Mutational analysis of a minibinder against a MoaD/ThiS family protein

The starting design is a helical minibinder of 88 residues that lies mainly with its third helix against the strands and neighboring loops of its target, a MoaD/ThiS family protein from Alphaproteobacteria. Every structure here is a prediction, and every outcome is inferred from those predictions without any measurement.

Target sequence: MKVLFFGRPADRLGRSRDIALPEDATVGGVRNALAKEDGAAALLLEPGIRASVDRQICDDRTPVTDASEIAFFSAFSGG

Starting binder sequence: PEELFEKFEKAITSEEARKLFREQVKILRKLLKKVKEKGFPEEKKKEILTDFTGLLEFYMYLFIKHPENIEEIFNKLISFVKKELGLN

Computed backbone of the complex, before any changes:
Amino acid sequence: MKVLFFGRPADRLGRSRDIALPEDATVGGVRNALAKEDGAAALLLEPGIRASVDRQICDDRTPVTDASEIAFFSAFSGG
Amino acid sequence: PEELFEKFEKAITSEEARKLFREQVKILRKLLKKVKEKGFPEEKKKEILTDFTGLLEFYMYLFIKHPENIEEIFNKLISFVKKELGLN
């Protein structure tokens, strides 16, 4: 599955990565899987790093599939 | 950010979409000028600029896949920036 990064995530991780669909097939599961594979991706667990699935901004409980396009981006937040 | 505006304008193929893009860019430039004028600390200005650039790239990513939505995309970006920075 394809994961895109914008803003501070992009600075840390690059523009994109391909990963295997995690056992927990949600946005939150993707964050955890990336952070497990690469310690630099632990930033995805920080407040203010928001997500979209198939170009719709969503929360961590949103389900994903192998065909999903997920993006993580930094928003302005107290942090 | 000015280079991103030019890059995205060149990527747009529809004349109607390009015209709308230019109108929205004028609004975004005014917002960026207000951010520079607010007197934030330099670390905060750098953080705001990085986040603004990232959000612009993210919204343009949305636009490339849905070029018919350019006005809506820019309205969302403008509203988001105003809300997060306390601008009217």
């Amino acid at each position: 599955m394809k994961v895109l990064f914008f803003g501070r995530p992009a600075d840390r991780l690059g523009r994109s990565r391909d990963i295997a669909l995690p056992e927990d097939a949600t946005v939150g599961g993707v964050r955890n899987a990336l952070a497990k594979e690469d310690g630099a991706a632990a930033l995805l667990l920080e407040p203010g790093i928001r997500a979209s699935v198939d170009r719709q901004i969503c929360d961590d409980r949103t389900p994903v599939t192998d065909a999903s396009e997920i993006a993580f981006f930094s928003a302005f937040s107290g942090g | 950010p000015e280079e991103l505006f030019e890059k995205f304008e060149k990527a747009i193929t529809s004349e109607e979409a390009r015209k709308l893009f230019r109108e929205q860019v004028k609004i975004l430039r005014k917002l960026l000028k207000k951010v520079k004028e607010k007197g934030f600390p330099e670390e905060k200005k750098k953080e705001i600029l990085t986040d603004f650039t990232g959000l612009l790239e993210f919204y343009m990513y949305l636009f490339i896949k849905h070029p018919e939505n350019i006005e809506e995309i820019f309205n969302k970006l403008i509203s988001f920036v105003k809300k997060e920075l306390g601008l009217n």

At the center of the interface, binder F58 rests on target F6, S52, I57 and F73. To one side, binder D51 pairs with target R8, while binder L55, F80 and E84 touch the target's loop residue F76. To the other, binder Y61, L62 and K65 gather around target R55. Each variant is compared with the parent sequence, meaning the best design up to that point.

The first variant carries D51L in helix 3. The original aspartate forms a salt bridge with target R8, hydrogen bonds to S74 and touches F76. The variant ranks worse and is dropped. It cannot be placed reliably on the target, plausibly because leucine can make neither polar interaction.

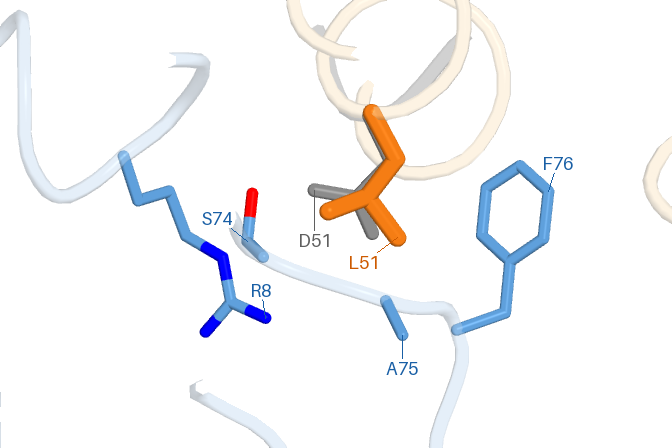
D51L laid onto the parent's pose near target R8, S74 and F76, with the old side chain gray, the new one orange and target residues blue. Throughout, dashed lines are the polar contacts of just the one model drawn; a bond that most other predictions lack is treated as absent in the text.

L20F changes a helix 2 leucine that has no consistent contact with the target. This variant ranks better and becomes the parent sequence. The phenylalanine makes no consistent contact either, although binder H66 gains a hydrogen bond to the backbone of target R55. Nothing at position 20 directly explains the gain.

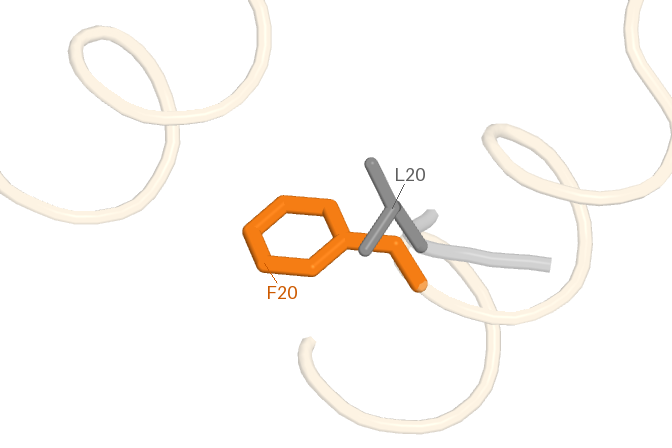
L20F, with the old binder laid onto the new pose and no target residue close enough to draw.

Further along helix 2, I27K replaces an isoleucine that also lacks a stable target partner. The ranking is far better, and the mutation is carried forward. The lysine lies against target F76 and S77 and hydrogen bonds to the F76 backbone. The binder also shifts, bringing its F20 onto target R50, I57 and F73, while its residues 61, 62 and 65 give up some contacts. Lysine probably suits this loop because its long aliphatic stem can cover an aromatic ring while its amine reaches a backbone carbonyl.

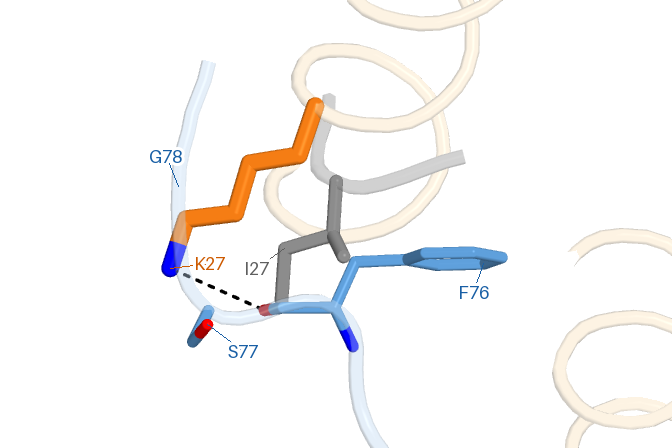
I27K beside target F76, S77 and G78, with the old binder laid onto the new pose.

D51W returns to the aspartate that engages target R8, S74 and F76. It ranks worse than the parent sequence, so D51 stays. Tryptophan lies along target S74, A75 and F76, but the aspartate's salt bridge and hydrogen bond are gone, and a new salt bridge from binder E57 to target R15 does not compensate. Both hydrophobic replacements suggest that this site prefers polar pairing to nonpolar bulk.

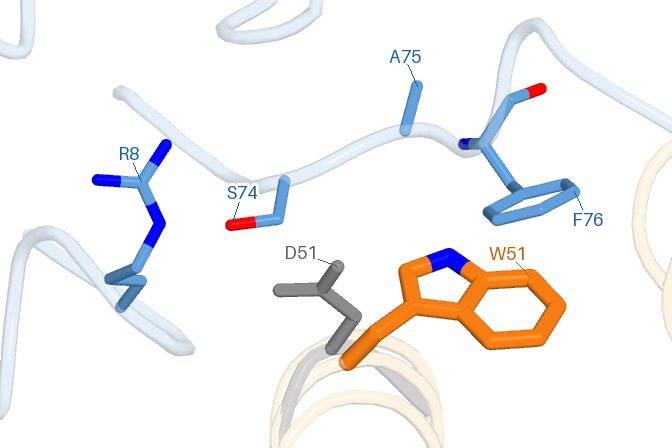
D51W among target R8, S74, A75 and F76.

The next variant combines E16Q, at a helix 2 glutamate with no persistent target contact, and L62H, at a helix 3 leucine that touches target R55. Together they rank far worse, and neither is kept. The histidine still touches R55 and the glutamine finds no partner, but the pose moves and binder F20 leaves target R50, I57 and F73. This variant alone cannot separate the two mutations.

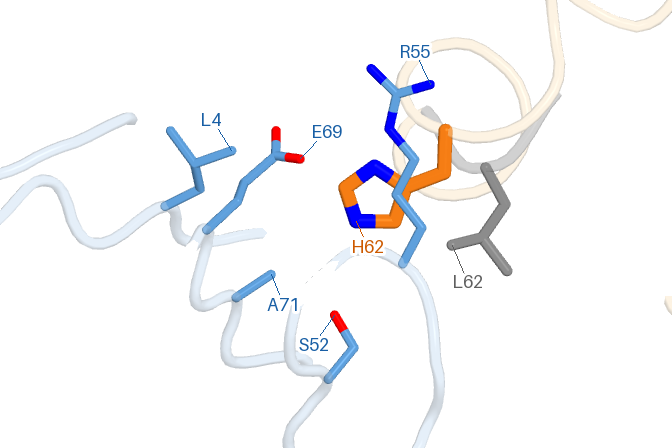
L62H with target L4, S52, R55, E69 and A71.

E16Q is then made alone, removing the charge from that noncontacting glutamate. The result is again far worse, and E16 is retained. Although the glutamine makes no lasting contact, the binder shifts and its F20 loses the same partners. E16Q is therefore enough to cause a large drop, leaving the effect of L62H unknown. The charge may favor the parent's pose indirectly.

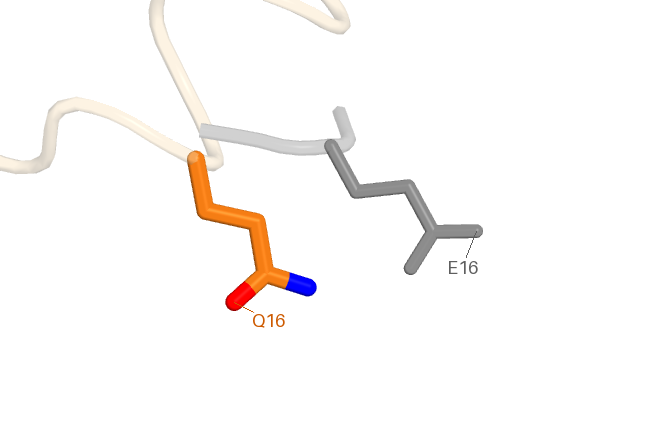
E16Q, with the old binder overlaid on the new pose and no target residue within drawing range.

F20L restores the original leucine where phenylalanine now touches target R50, I57 and F73. The ranking is essentially unchanged, and the parent sequence keeps F20. Leucine still reaches target I57 and F73, though not R50. In this pose, an aliphatic side chain seems to cover the hydrophobic patch about as well as a ring.

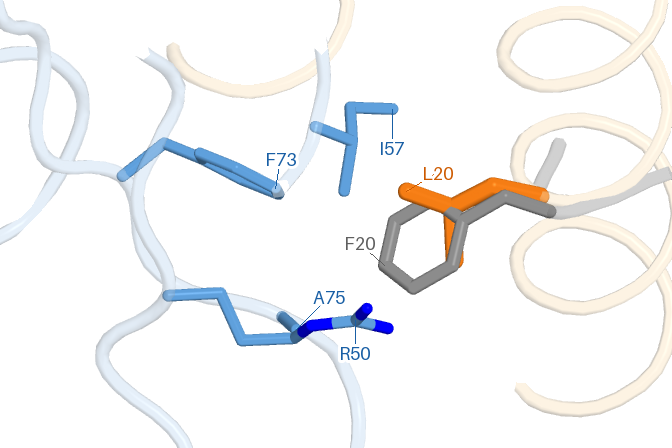
F20L facing target R50, I57, F73 and A75.

K27I and Y61E come together. The lysine holds the target loop at F76 and S77, while the tyrosine touches target L4, F6 and R55 and hydrogen bonds to E69. This pair ranks far worse and is discarded. No dependable pose emerges. Undoing I27K could account for the loss, and a glutamate near target E69 may add repulsion, but their shares are unresolved.

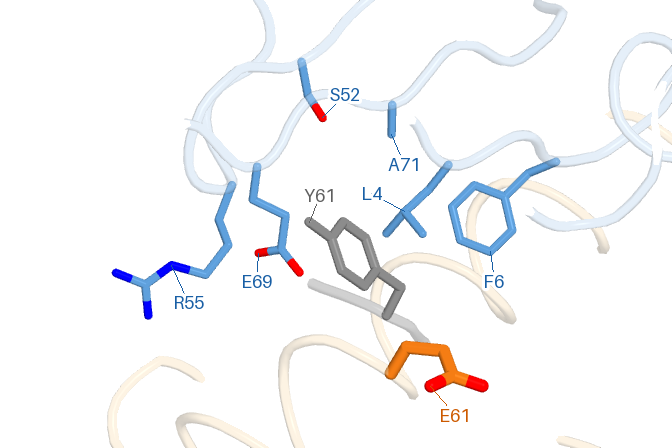
Y61E near target L4, F6, R55 and E69.

E47R reverses the charge of a helix 3 glutamate lying against target R8. A far worse ranking follows, and the parent sequence stands. The arginine has no regular target partner, and the binder moves so that its F20 disengages while its Y61, L62 and K65 recover the contacts they gave up with I27K. Repulsion from target R8 is a likely cause.

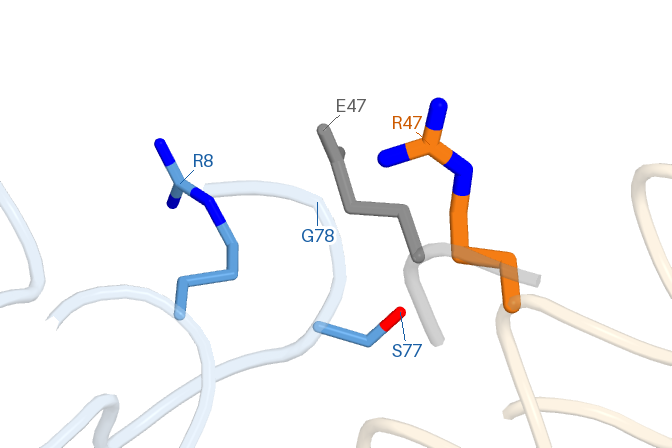
E47R with target R8, S77 and G78.

F20W enlarges the ring that sits on target R50, I57 and F73. It ranks about level with the parent sequence and is not adopted. Tryptophan keeps those partners and adds target A75, while elsewhere binder Y61 loses its hydrogen bond to target E69. Position 20 appears to accept hydrophobic side chains of several sizes, with no reward for extra bulk.

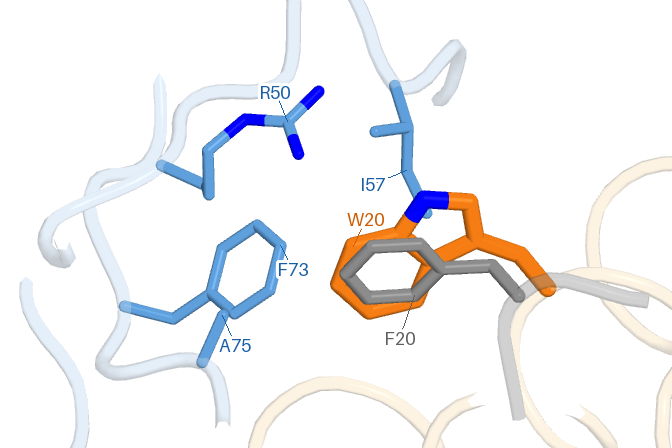
F20W against target R50, I57, F73 and A75.

A17K puts a long, charged side chain in place of a helix 2 alanine that only grazes target I57. The variant ranks far worse and is set aside. Lysine makes no stable contact, and in the altered pose binder F20 comes off its patch. Like E16Q, this mutation makes the region more positive, which may be unfavorable near target R50, although size could also matter.

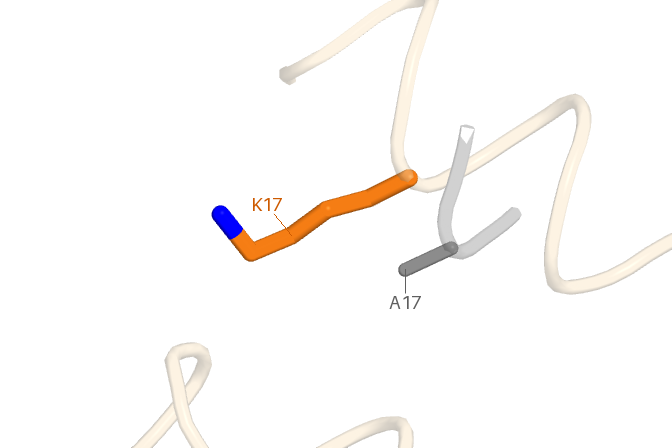
A17K, with the old binder laid onto the new pose and no target residue near enough to show.

In helix 4, F80R replaces a phenylalanine that touches the target in the starting design but no longer does so consistently. It too ranks far worse, so F80 remains. Arginine reaches target F76, yet the pose changes and binder F20 again loses its partners. The phenylalanine may support the packing of the binder's own helices, a role that interface contacts cannot establish.

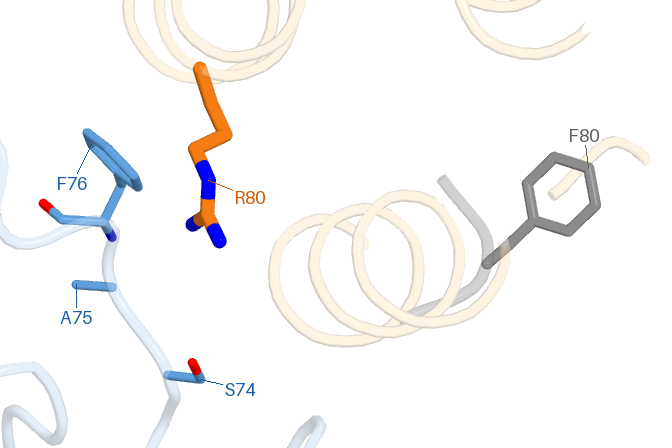
F80R near target S74, A75 and F76, with the old binder overlaid on the new pose.

Y61R is paired with F74I. The tyrosine contacts target L4, F6, R55 and E69, whereas binder F74, in helix 4, has no steady partner on the target. The variant ranks better, and both mutations enter the parent sequence. Arginine keeps the packing on target L4 and F6, presumably through its stem, without the hydrogen bond to E69. The isoleucine stays out of the interface, and binder F63 gains contact with target R55. These changes do not clearly explain the improvement, and neither mutation can be credited alone.

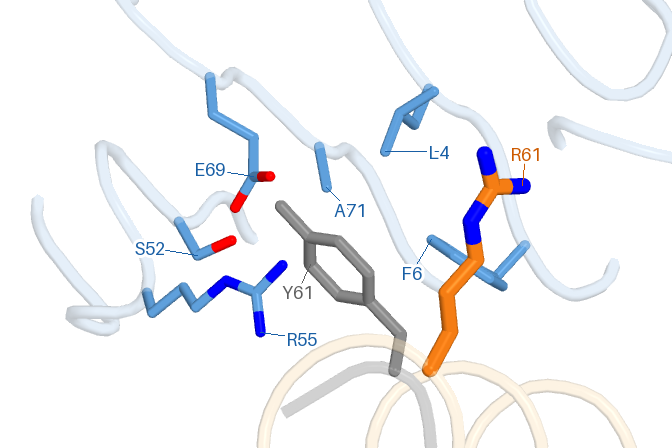
Y61R near target L4, F6, R55 and E69.

L55I and F58M alter the middle of helix 3, where the leucine touches target F73 and the phenylalanine spans target F6, S52, I57, A71 and F73. The ranking hardly moves, and the parent sequence is retained. Isoleucine meets target F76 instead, methionine keeps only F6 and F73, and binder F63 picks up target I57. Redistributed hydrophobic packing may offset the loss of the ring.

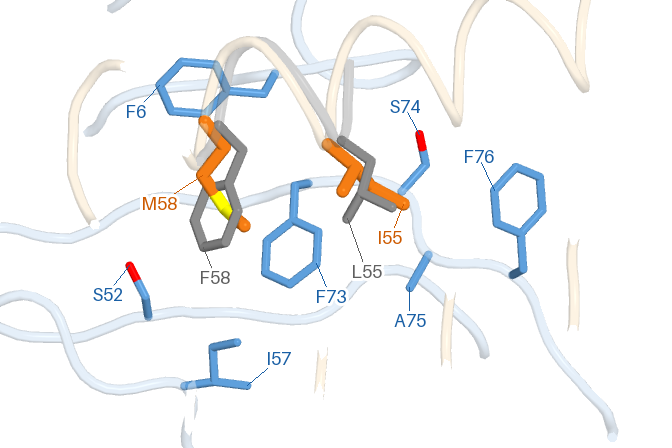
F58M and L55I with target F6, S52, I57, F73 and F76.

F20M and F58Q replace two rings, the first now on target I57 and F73 and the second on the central patch around target F6 and F73. This combination ranks far worse and is not kept. Methionine preserves both contacts at position 20, while glutamine reaches only target F6 and F73, and binder T50 loses target G7 and R8. Because methionine at 58 is tolerated with the same partners, glutamine's polarity is the likelier problem, though it is not tested alone.

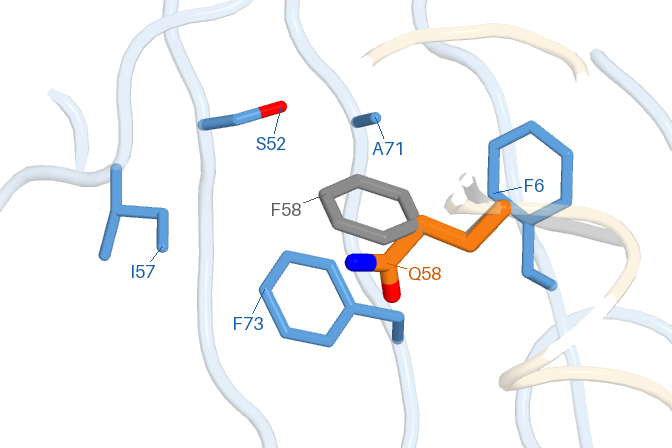
F58Q among target F6, S52, I57, A71 and F73.

L62E introduces an acid where leucine lies against target R55 and makes a backbone hydrogen bond to it. The outcome is far worse, and L62 stays. Despite their opposite charges, the glutamate only brushes R55. Binder R61 gains a salt bridge to target E69 but also comes close to the positive R55. The leucine's nonpolar packing and backbone geometry seem to matter more than a possible charge pair.

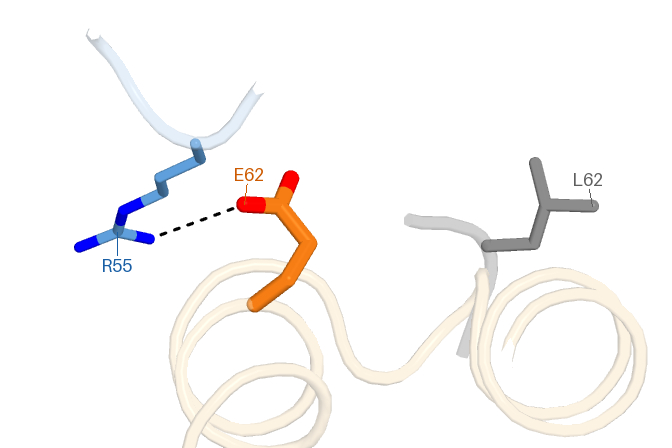
L62E beside target R55, with the old binder laid onto the new pose.

G54N and L62K change a helix 3 glycine that lightly touches target F6 and G7, along with the same leucine on target R55. The variant ranks far worse and is rejected. Asparagine sits against target G7, and lysine trades target R55 for contact with F6 and a salt bridge to E69. Binder K27, L31 and T50 each lose contact with a partner. Crowding at position 54 or the departure from R55 could be responsible.

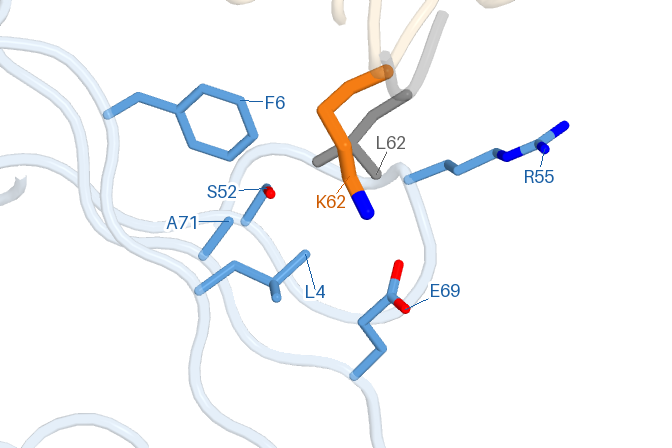
L62K with target L4, F6, R55 and E69.

The best design overall carries L20F, I27K, Y61R and F74I. It ranks far better than the starting design, and its interface is predicted with confidence.

Final binder sequence: PEELFEKFEKAITSEEARKFFREQVKKLRKLLKKVKEKGFPEEKKKEILTDFTGLLEFYMRLFIKHPENIEEIINKLISFVKKELGLN

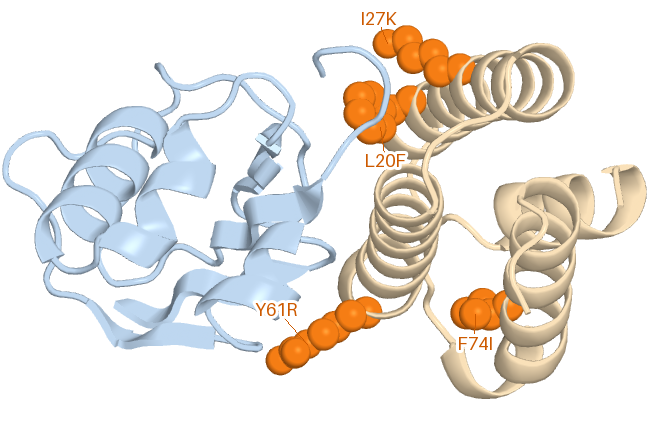
The whole final complex, with the target pale blue, the binder pale orange and side chains that differ from the start as orange spheres.

The predictions favor a binder that engages this target with both helix 2 and helix 3. The target's F6, I57 and F73 surface calls for hydrophobic side chains at binder positions 20, 55 and 58, with some latitude in shape. Target F76 is surrounded by binder Q24, K27, L28, L31 and F52. Lysine at 27 gives the clearest single gain, although in the final model Q24 supplies the hydrogen bond to the loop backbone. Target R8 is best met by acidic residues at binder positions 47 and 51, target R55 by leucine at 62, and target L4 and F6 by a long side chain at 61, such as arginine or tyrosine.

The predictions disfavor hydrophobic replacements for binder D51, positive charge at 47 and an acid at 62. Less certainly, they disfavor a polar residue at 58, lysine at 62 and added bulk at 54. They also favor keeping binder E16, A17 and F80, which make little or no target contact but whose tested replacements each move F20 off its hydrophobic patch.